Biochemist: What is the target, and what are we starting from?

Structural biologist: It is a Helicobacter protein with a chemotaxis phosphatase CheX-like domain, and the binder is an 82-residue minibinder.

Target sequence: MDIFAESFIEIIKGTTSLTPILTQDGIYSGYCSKISTQEEHFYFCFNYEFLLSLSTVMLFDDHPSEEDLVDLSKEIANLVIGHAKVLLAQKGVHIQITTPTSLGQTIPSHSLKGIHFAIQEGKCSMYKEHVC

Starting binder: SEEEREERKKNFKKALDFMEEIYEELEEKLEEAKDEEEKEMIKKILENVKILYDIYKEFEKYDGGGGFYLMALAAKIFEKVL

The two are predicted to dock like this:
Amino acid sequence: MDIFAESFIEIIKGTTSLTPILTQDGIYSGYCSKISTQEEHFYFCFNYEFLLSLSTVMLFDDHPSEEDLVDLSKEIANLVIGHAKVLLAQKGVHIQITTPTSLGQTIPSHSLKGIHFAIQEGKCSMYKEHVC
Amino acid sequence: SEEEREERKKNFKKALDFMEEIYEELEEKLEEAKDEEEKEMIKKILENVKILYDIYKEFEKYDGGGGFYLMALAAKIFEKVL
């Protein structure tokens, strides 16, 4: 299993207290964010229900604002790629990561390969593309 | 730059310290609580705060990559529970 996918699973478990289920179908819209390394752009998409689960655990808030949901979409991306950086460093591989940004409601391309998870009604996807 | 990395580490540490303060305040509230319903509510909040703290504590090992957003989250937790 890819180290970024491993990180994604661990972060979902930690931030939602739920075990993610790997799914075949991804989402390309919702609350979307981007974070990059020297070699890869990572794009994340989350539906409302996923971020609500995060808000309940991370913010103690069952009624997050739109601003909160956008912030959570960036923070989870930061946690996933940041944790992967730690795992890679343990293997002697060092990466630099950017500050996460919001992409709004959709990612730039629906043809990218990704990995997808569900937690109850929540859905999320992580896509990547090579930096030229 | 090295200066930017050091500043992020300082901000990350400040956020973790704030989370520790929140945890300590909640422990005091738990000791002062007089009915079982209030005690159970505070224990659940303490459990959730500890989960978040442990996640962010893990990230202290690398350049404070979440420090900016961690401070915003900690401030929100403080507003909500204290």

Biochemist: What is the site like?

Structural biologist: It is mostly helical, with adjoining loops, and mixes hydrophobic and polar residues. The starting binder has no reliable placement on it. Plausible as they may be, all the structures and binding effects here are computed, not measured.

Biochemist: What does I55G do to the binder?

Structural biologist: Predicted affinity is lower. Neither version docks convincingly, so contacts cannot explain it, though glycine may weaken the binder's second helix.

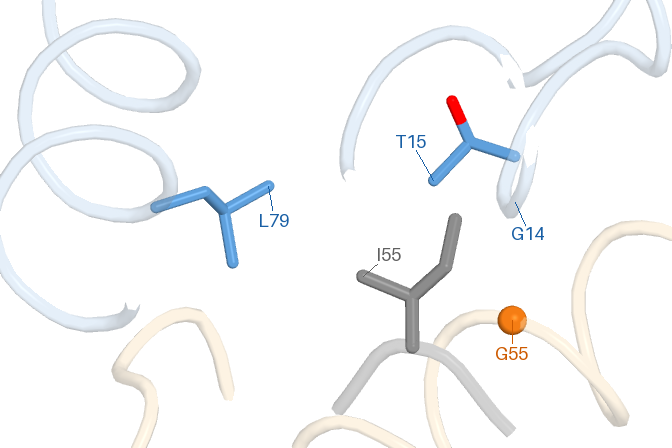
I55G near target Gly14, Thr15 and Leu79, with the old side chain gray, the new one orange and target residues blue. Throughout, dashed lines are the polar contacts of just the one model drawn; the text counts only contacts that most of the models share.

Biochemist: And K80R, in the third helix?

Structural biologist: Predicted affinity is essentially unchanged. Arg80 keeps the positive charge and forms a salt bridge with target Asp61, where the start had no dependable contacts, but the substitution is not kept.

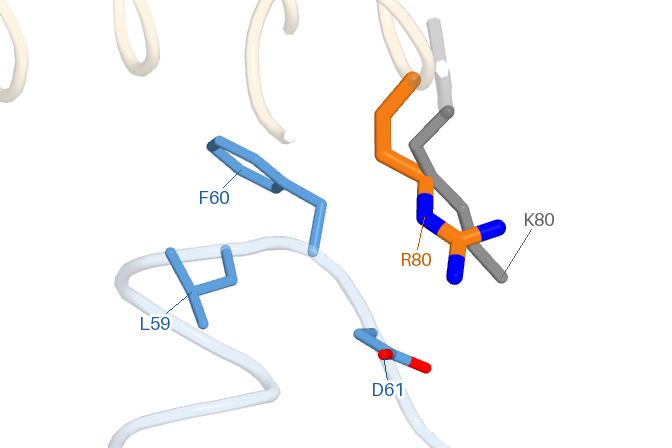
K80R beside target Leu59, Phe60 and Asp61.

Biochemist: What about Y56M?

Structural biologist: It underperforms in silico. Methionine gives up an aromatic ring and a hydroxyl in the second helix, but with the placement still uncertain, I cannot point to a lost contact.

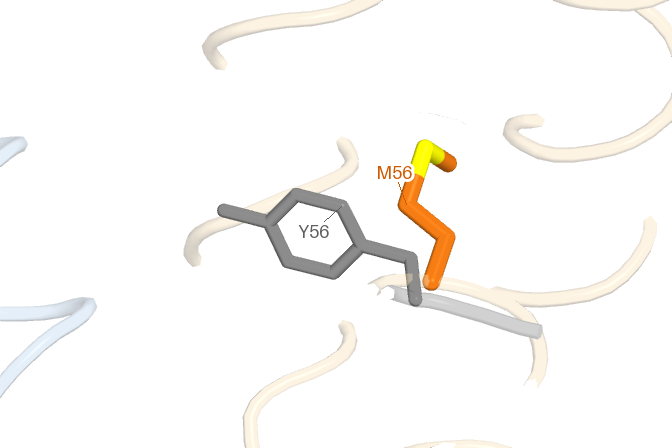
Y56M, with the old binder overlaid on the new pose and no target residue close enough to draw.

Biochemist: Does D63E, in the loop, matter?

Structural biologist: It is neutral in silico. The acidic side chain grows by one carbon, and the binding mode stays unresolved.

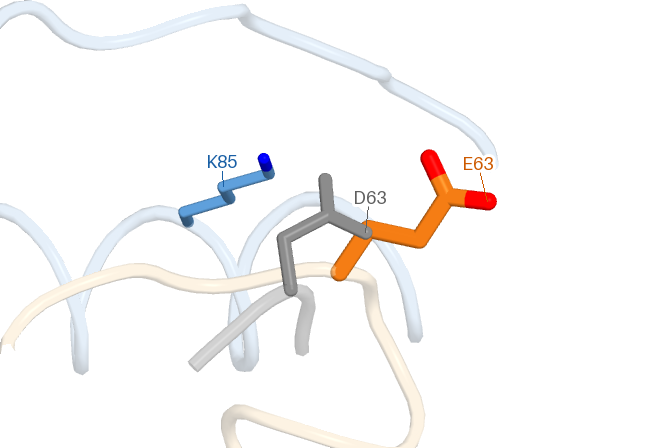
D63E beside target Lys85.

Biochemist: How does Y56R fare?

Structural biologist: It is predicted to bind worse, again without a trustworthy pose. Both flexible replacements lose, so the binder's tyrosine ring may be useful here.

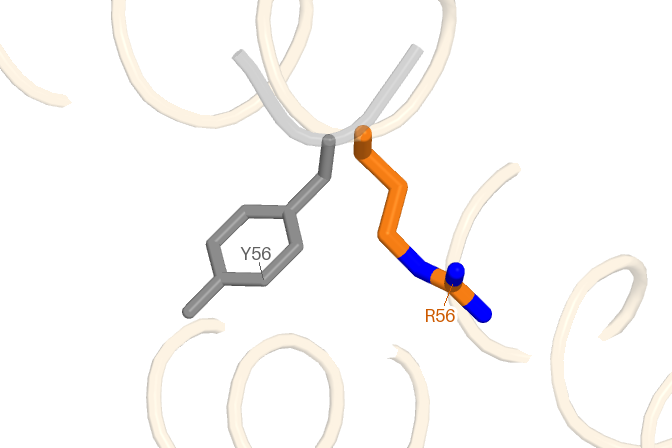
Y56R, with the old binder overlaid on the new pose and no target residue within drawing range.

Biochemist: And Y69W, in the third helix?

Structural biologist: There is no real predicted change. The larger ring finds a modelled seat against target Leu59, Leu72 and Glu75, yet the mutant does not displace the starting baseline.

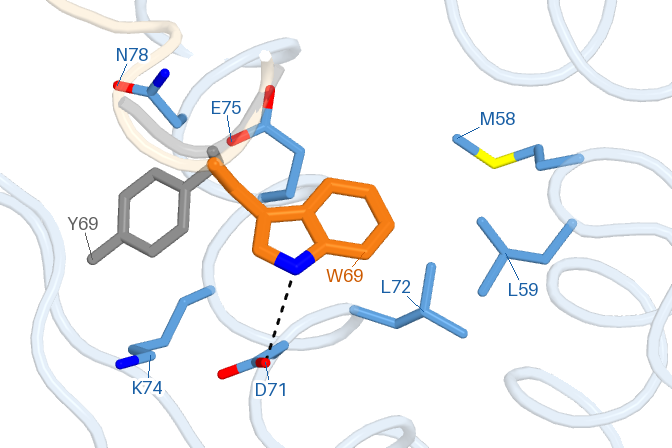
Y69W with target residues including Leu59, Leu72 and Glu75.

Biochemist: What happens with L52I+Y56R+G66A?

Structural biologist: That is a predicted loss, with no settled interface to inspect. Y56R loses on its own, so it could account for the result, leaving the other second-helix substitution and the loop alanine unjudged.

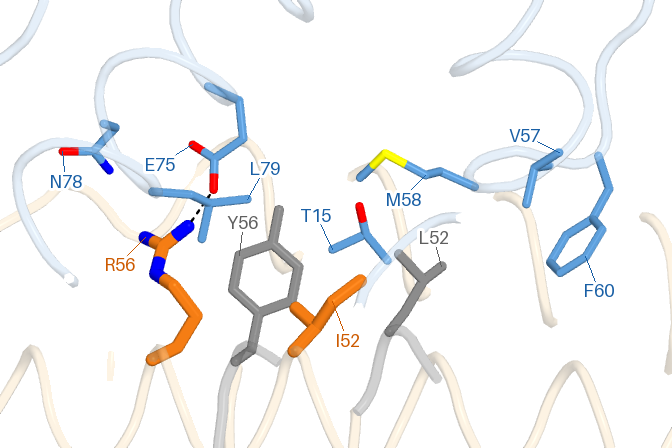
L52I and Y56R with target residues including Met58, Asn78 and Leu79.

Biochemist: And E24D+I45V+Y69E?

Structural biologist: It performs about like the baseline in silico. Two side chains shorten and a ring becomes an acid, one in each helix, but the docking remains too uncertain to interpret.

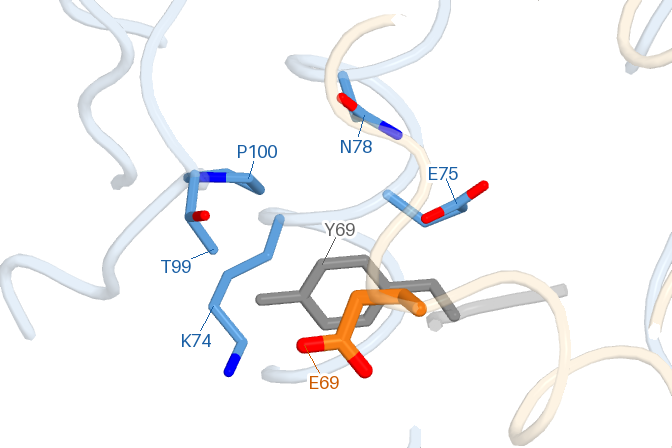
Y69E near target Lys74, Glu75, Asn78, Thr99 and Pro100.

Biochemist: What does K76A do?

Structural biologist: Predicted affinity holds level. The third helix loses a positive charge, but neither version has a defined interface in which to judge it.

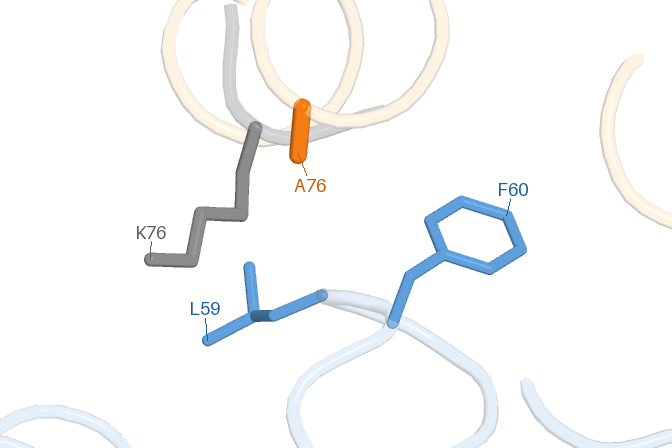
K76A near target Leu59 and Phe60, with the old binder overlaid on the new pose.

Biochemist: How about N48K+G64S+V81F?

Structural biologist: It outperforms the start in silico and becomes the baseline, now with a credible pose. Lys48, in the second helix, hydrogen-bonds to the backbone of target Thr15 and lies against target Phe60, as does Phe81 from the third. In the loop, Ser64 bonds to the backbone of target Gly82 and touches target Lys85. Polar anchors and added hydrophobic cover may work together, but no substitution can be credited alone.

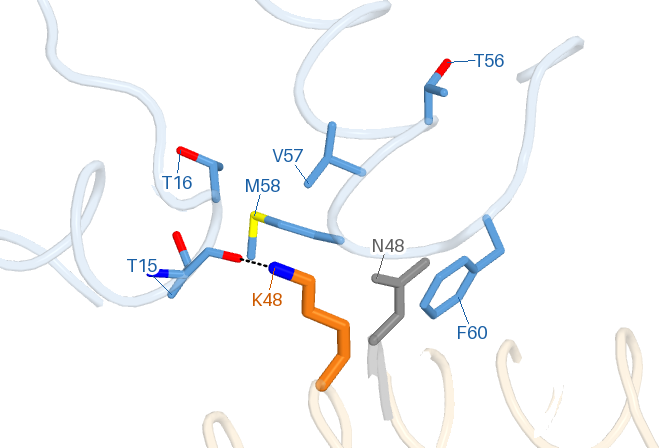
N48K with target residues including Thr15, Val57 and Phe60.

Biochemist: What does G65A+F68Y+K76E do on that baseline?

Structural biologist: It is predicted to bind far worse, and the pose becomes unreliable. In the baseline, loop residue Gly65 skirts target Asn78 and Ile97, Phe68 rests on target Thr99, and Lys76 grazes target Leu59, Asp61 and Asp68. A glutamate could repel those aspartates, though the added methyl or hydroxyl might also be responsible.

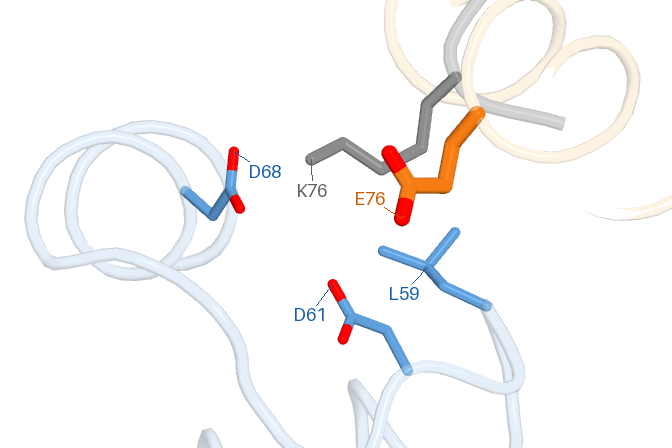
K76E near target Leu59, Asp61 and Asp68.

Biochemist: And K48P?

Structural biologist: It is predicted to destabilize the complex. Pro48 loses the hydrogen bond to target Thr15 and only brushes that residue, Val57 and Phe60. Proline probably strains the helix too. A new bond from binder Lys80 to the target's Phe60 backbone does not compensate.

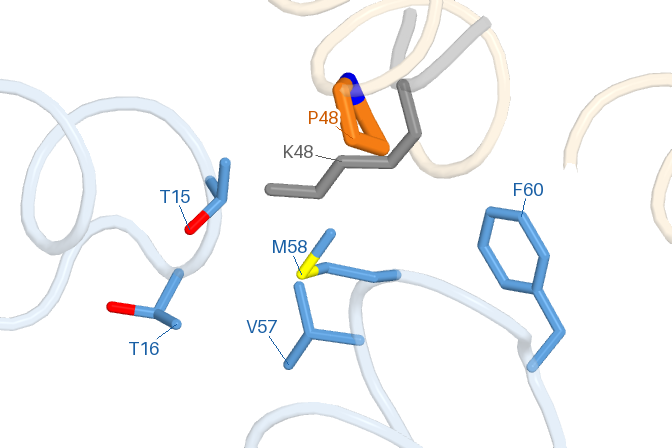
K48P near target Thr15, Val57 and Phe60.

Biochemist: What about K48I+L73Y+K76G?

Structural biologist: Predicted affinity is lower. Ile48 also lacks the bond to target Thr15, and Gly76 makes no lasting contact. These losses may outweigh the additions: Tyr73 retains leucine's contact with target Leu59 while touching target Met58 and bonding to its backbone, Leu52 reaches target Leu79, and the Lys80 bond appears. The three substitutions cannot be separated.

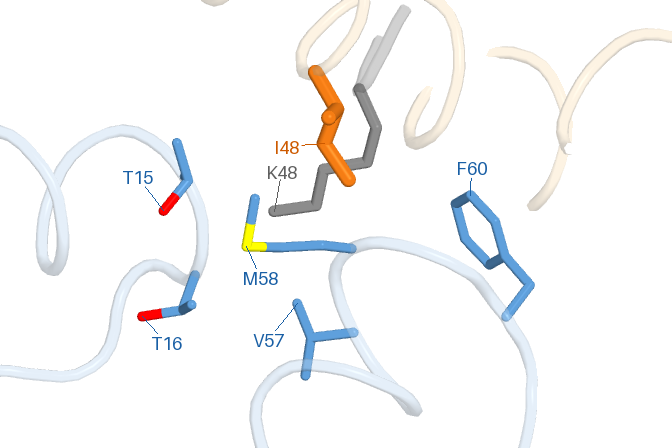
K48I beside target residues including Thr15, Val57 and Phe60.

Biochemist: And L73F by itself?

Structural biologist: It gives a large predicted gain and joins the baseline. Like leucine, Phe73 sits in the third helix against target Leu59, and its broader ring may cover that hydrophobic side chain better. The Lys80 backbone bond appears too, but two losing mutants share it, so it is unlikely to be the whole explanation.

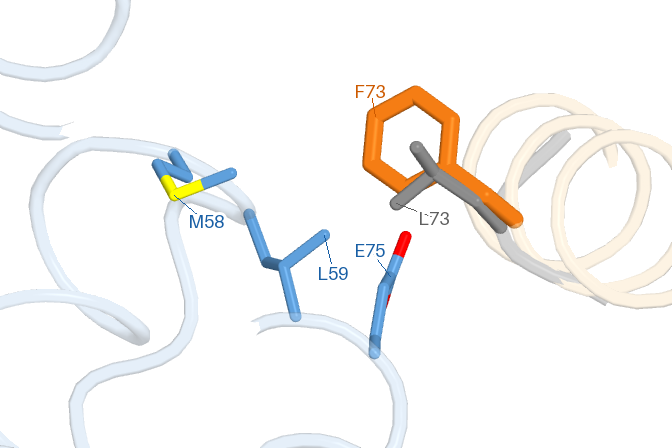
L73F with target Met58, Leu59 and Glu75.

Biochemist: What does G66S do in the loop?

Structural biologist: It is predicted to bind far better, so it is carried forward. Glycine and serine both hydrogen-bond to target Asn78 through their backbone, while binder Leu52 gains contact with target Leu79. Serine may restrain a flexible loop and help seat the neighboring helix.

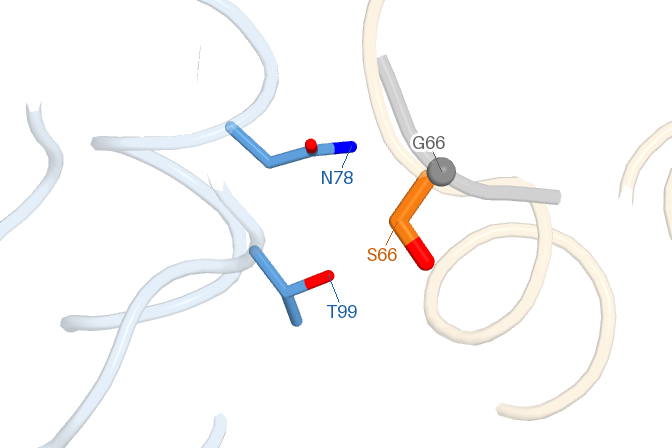
G66S near target Asn78 and Thr99.

Biochemist: And L70N?

Structural biologist: That is a large predicted loss. Leu70, in the third helix, has no persistent target contact, whereas Asn70 bonds to target Asn78. However, binder Tyr56 switches its hydrogen bond from Asn78 to target Glu75, and Leu52 leaves target Leu79, although Phe73 adds contacts with target Leu72 and Glu75. The asparagine may compete with Tyr56, or the leucine may be needed to support the binder's fold.

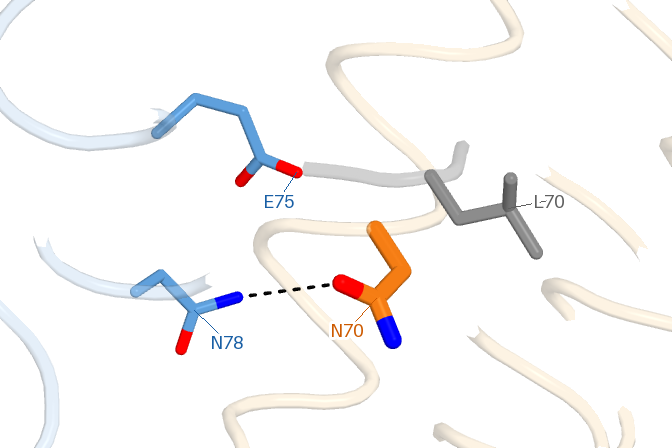
L70N beside target Glu75 and Asn78.

Biochemist: What about S66A?

Structural biologist: Predicted affinity is about the same, and the baseline keeps serine. The backbone bond to target Asn78 survives, so the hydroxyl seems dispensable. That fits the idea that a small side chain helps by limiting the loop's freedom.

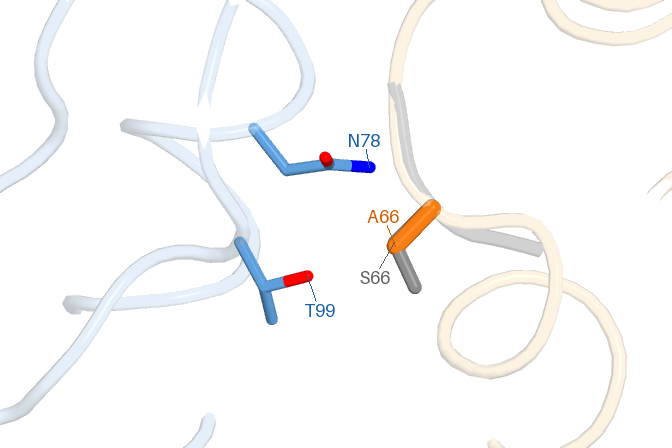
S66A near target Asn78 and Thr99.

Biochemist: Which design is best overall?

Structural biologist: The one carrying N48K+G64S+G66S+L73F+V81F. It is predicted to bind far better than the start, with a well-defined interface.

Final binder: SEEEREERKKNFKKALDFMEEIYEELEEKLEEAKDEEEKEMIKKILEKVKILYDIYKEFEKYDSGSGFYLMAFAAKIFEKFL

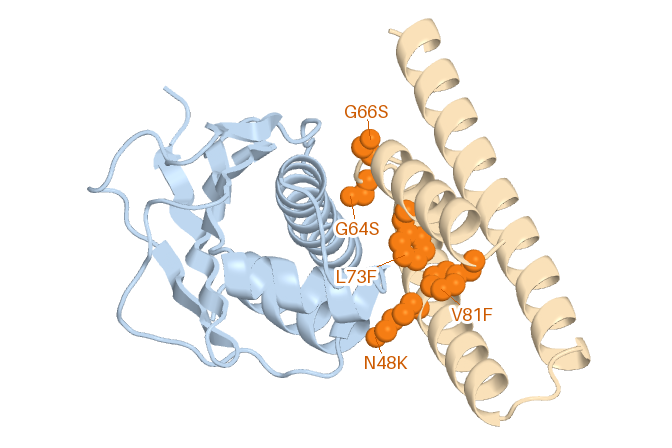
The final complex, with the target pale blue, the binder pale orange and side chains that differ from the start as orange spheres.

Biochemist: So what does this target want from a binder?

Structural biologist: The predictions favor hydrophobic cover of its Leu59 and Phe60. Binder Phe73 takes the former, while Ile45, Lys48, Ile77 and Phe81 gather around the latter. Along the target's helix from Leu79 to Gln90, the binder supplies Leu52 and the aromatic rings of Tyr56, Phe59 and Tyr62. Its Tyr69 lies against target Lys74, Glu75, Asn78 and Pro100. Most of these positions are never varied alone, so their roles rest on the modelled contacts.

Polar anchors complete the interface. Binder Lys48, Ser64 and Lys80 reach the backbone of target Thr15, Gly82 and Phe60, respectively, and Lys76 pairs with target Asp68. Target Asn78 bonds to binder Tyr56 and to the backbone at binder position 66, where serine or alanine appears preferable to glycine.

In the binder, the predictions argue against glycine at 55, methionine or arginine at 56, proline at 48 and asparagine at 70. Isoleucine at 48 and glutamate or glycine at 76 are suspect, though seen only in combinations. They favor preserving this network over adding a hydrogen bond that rearranges it.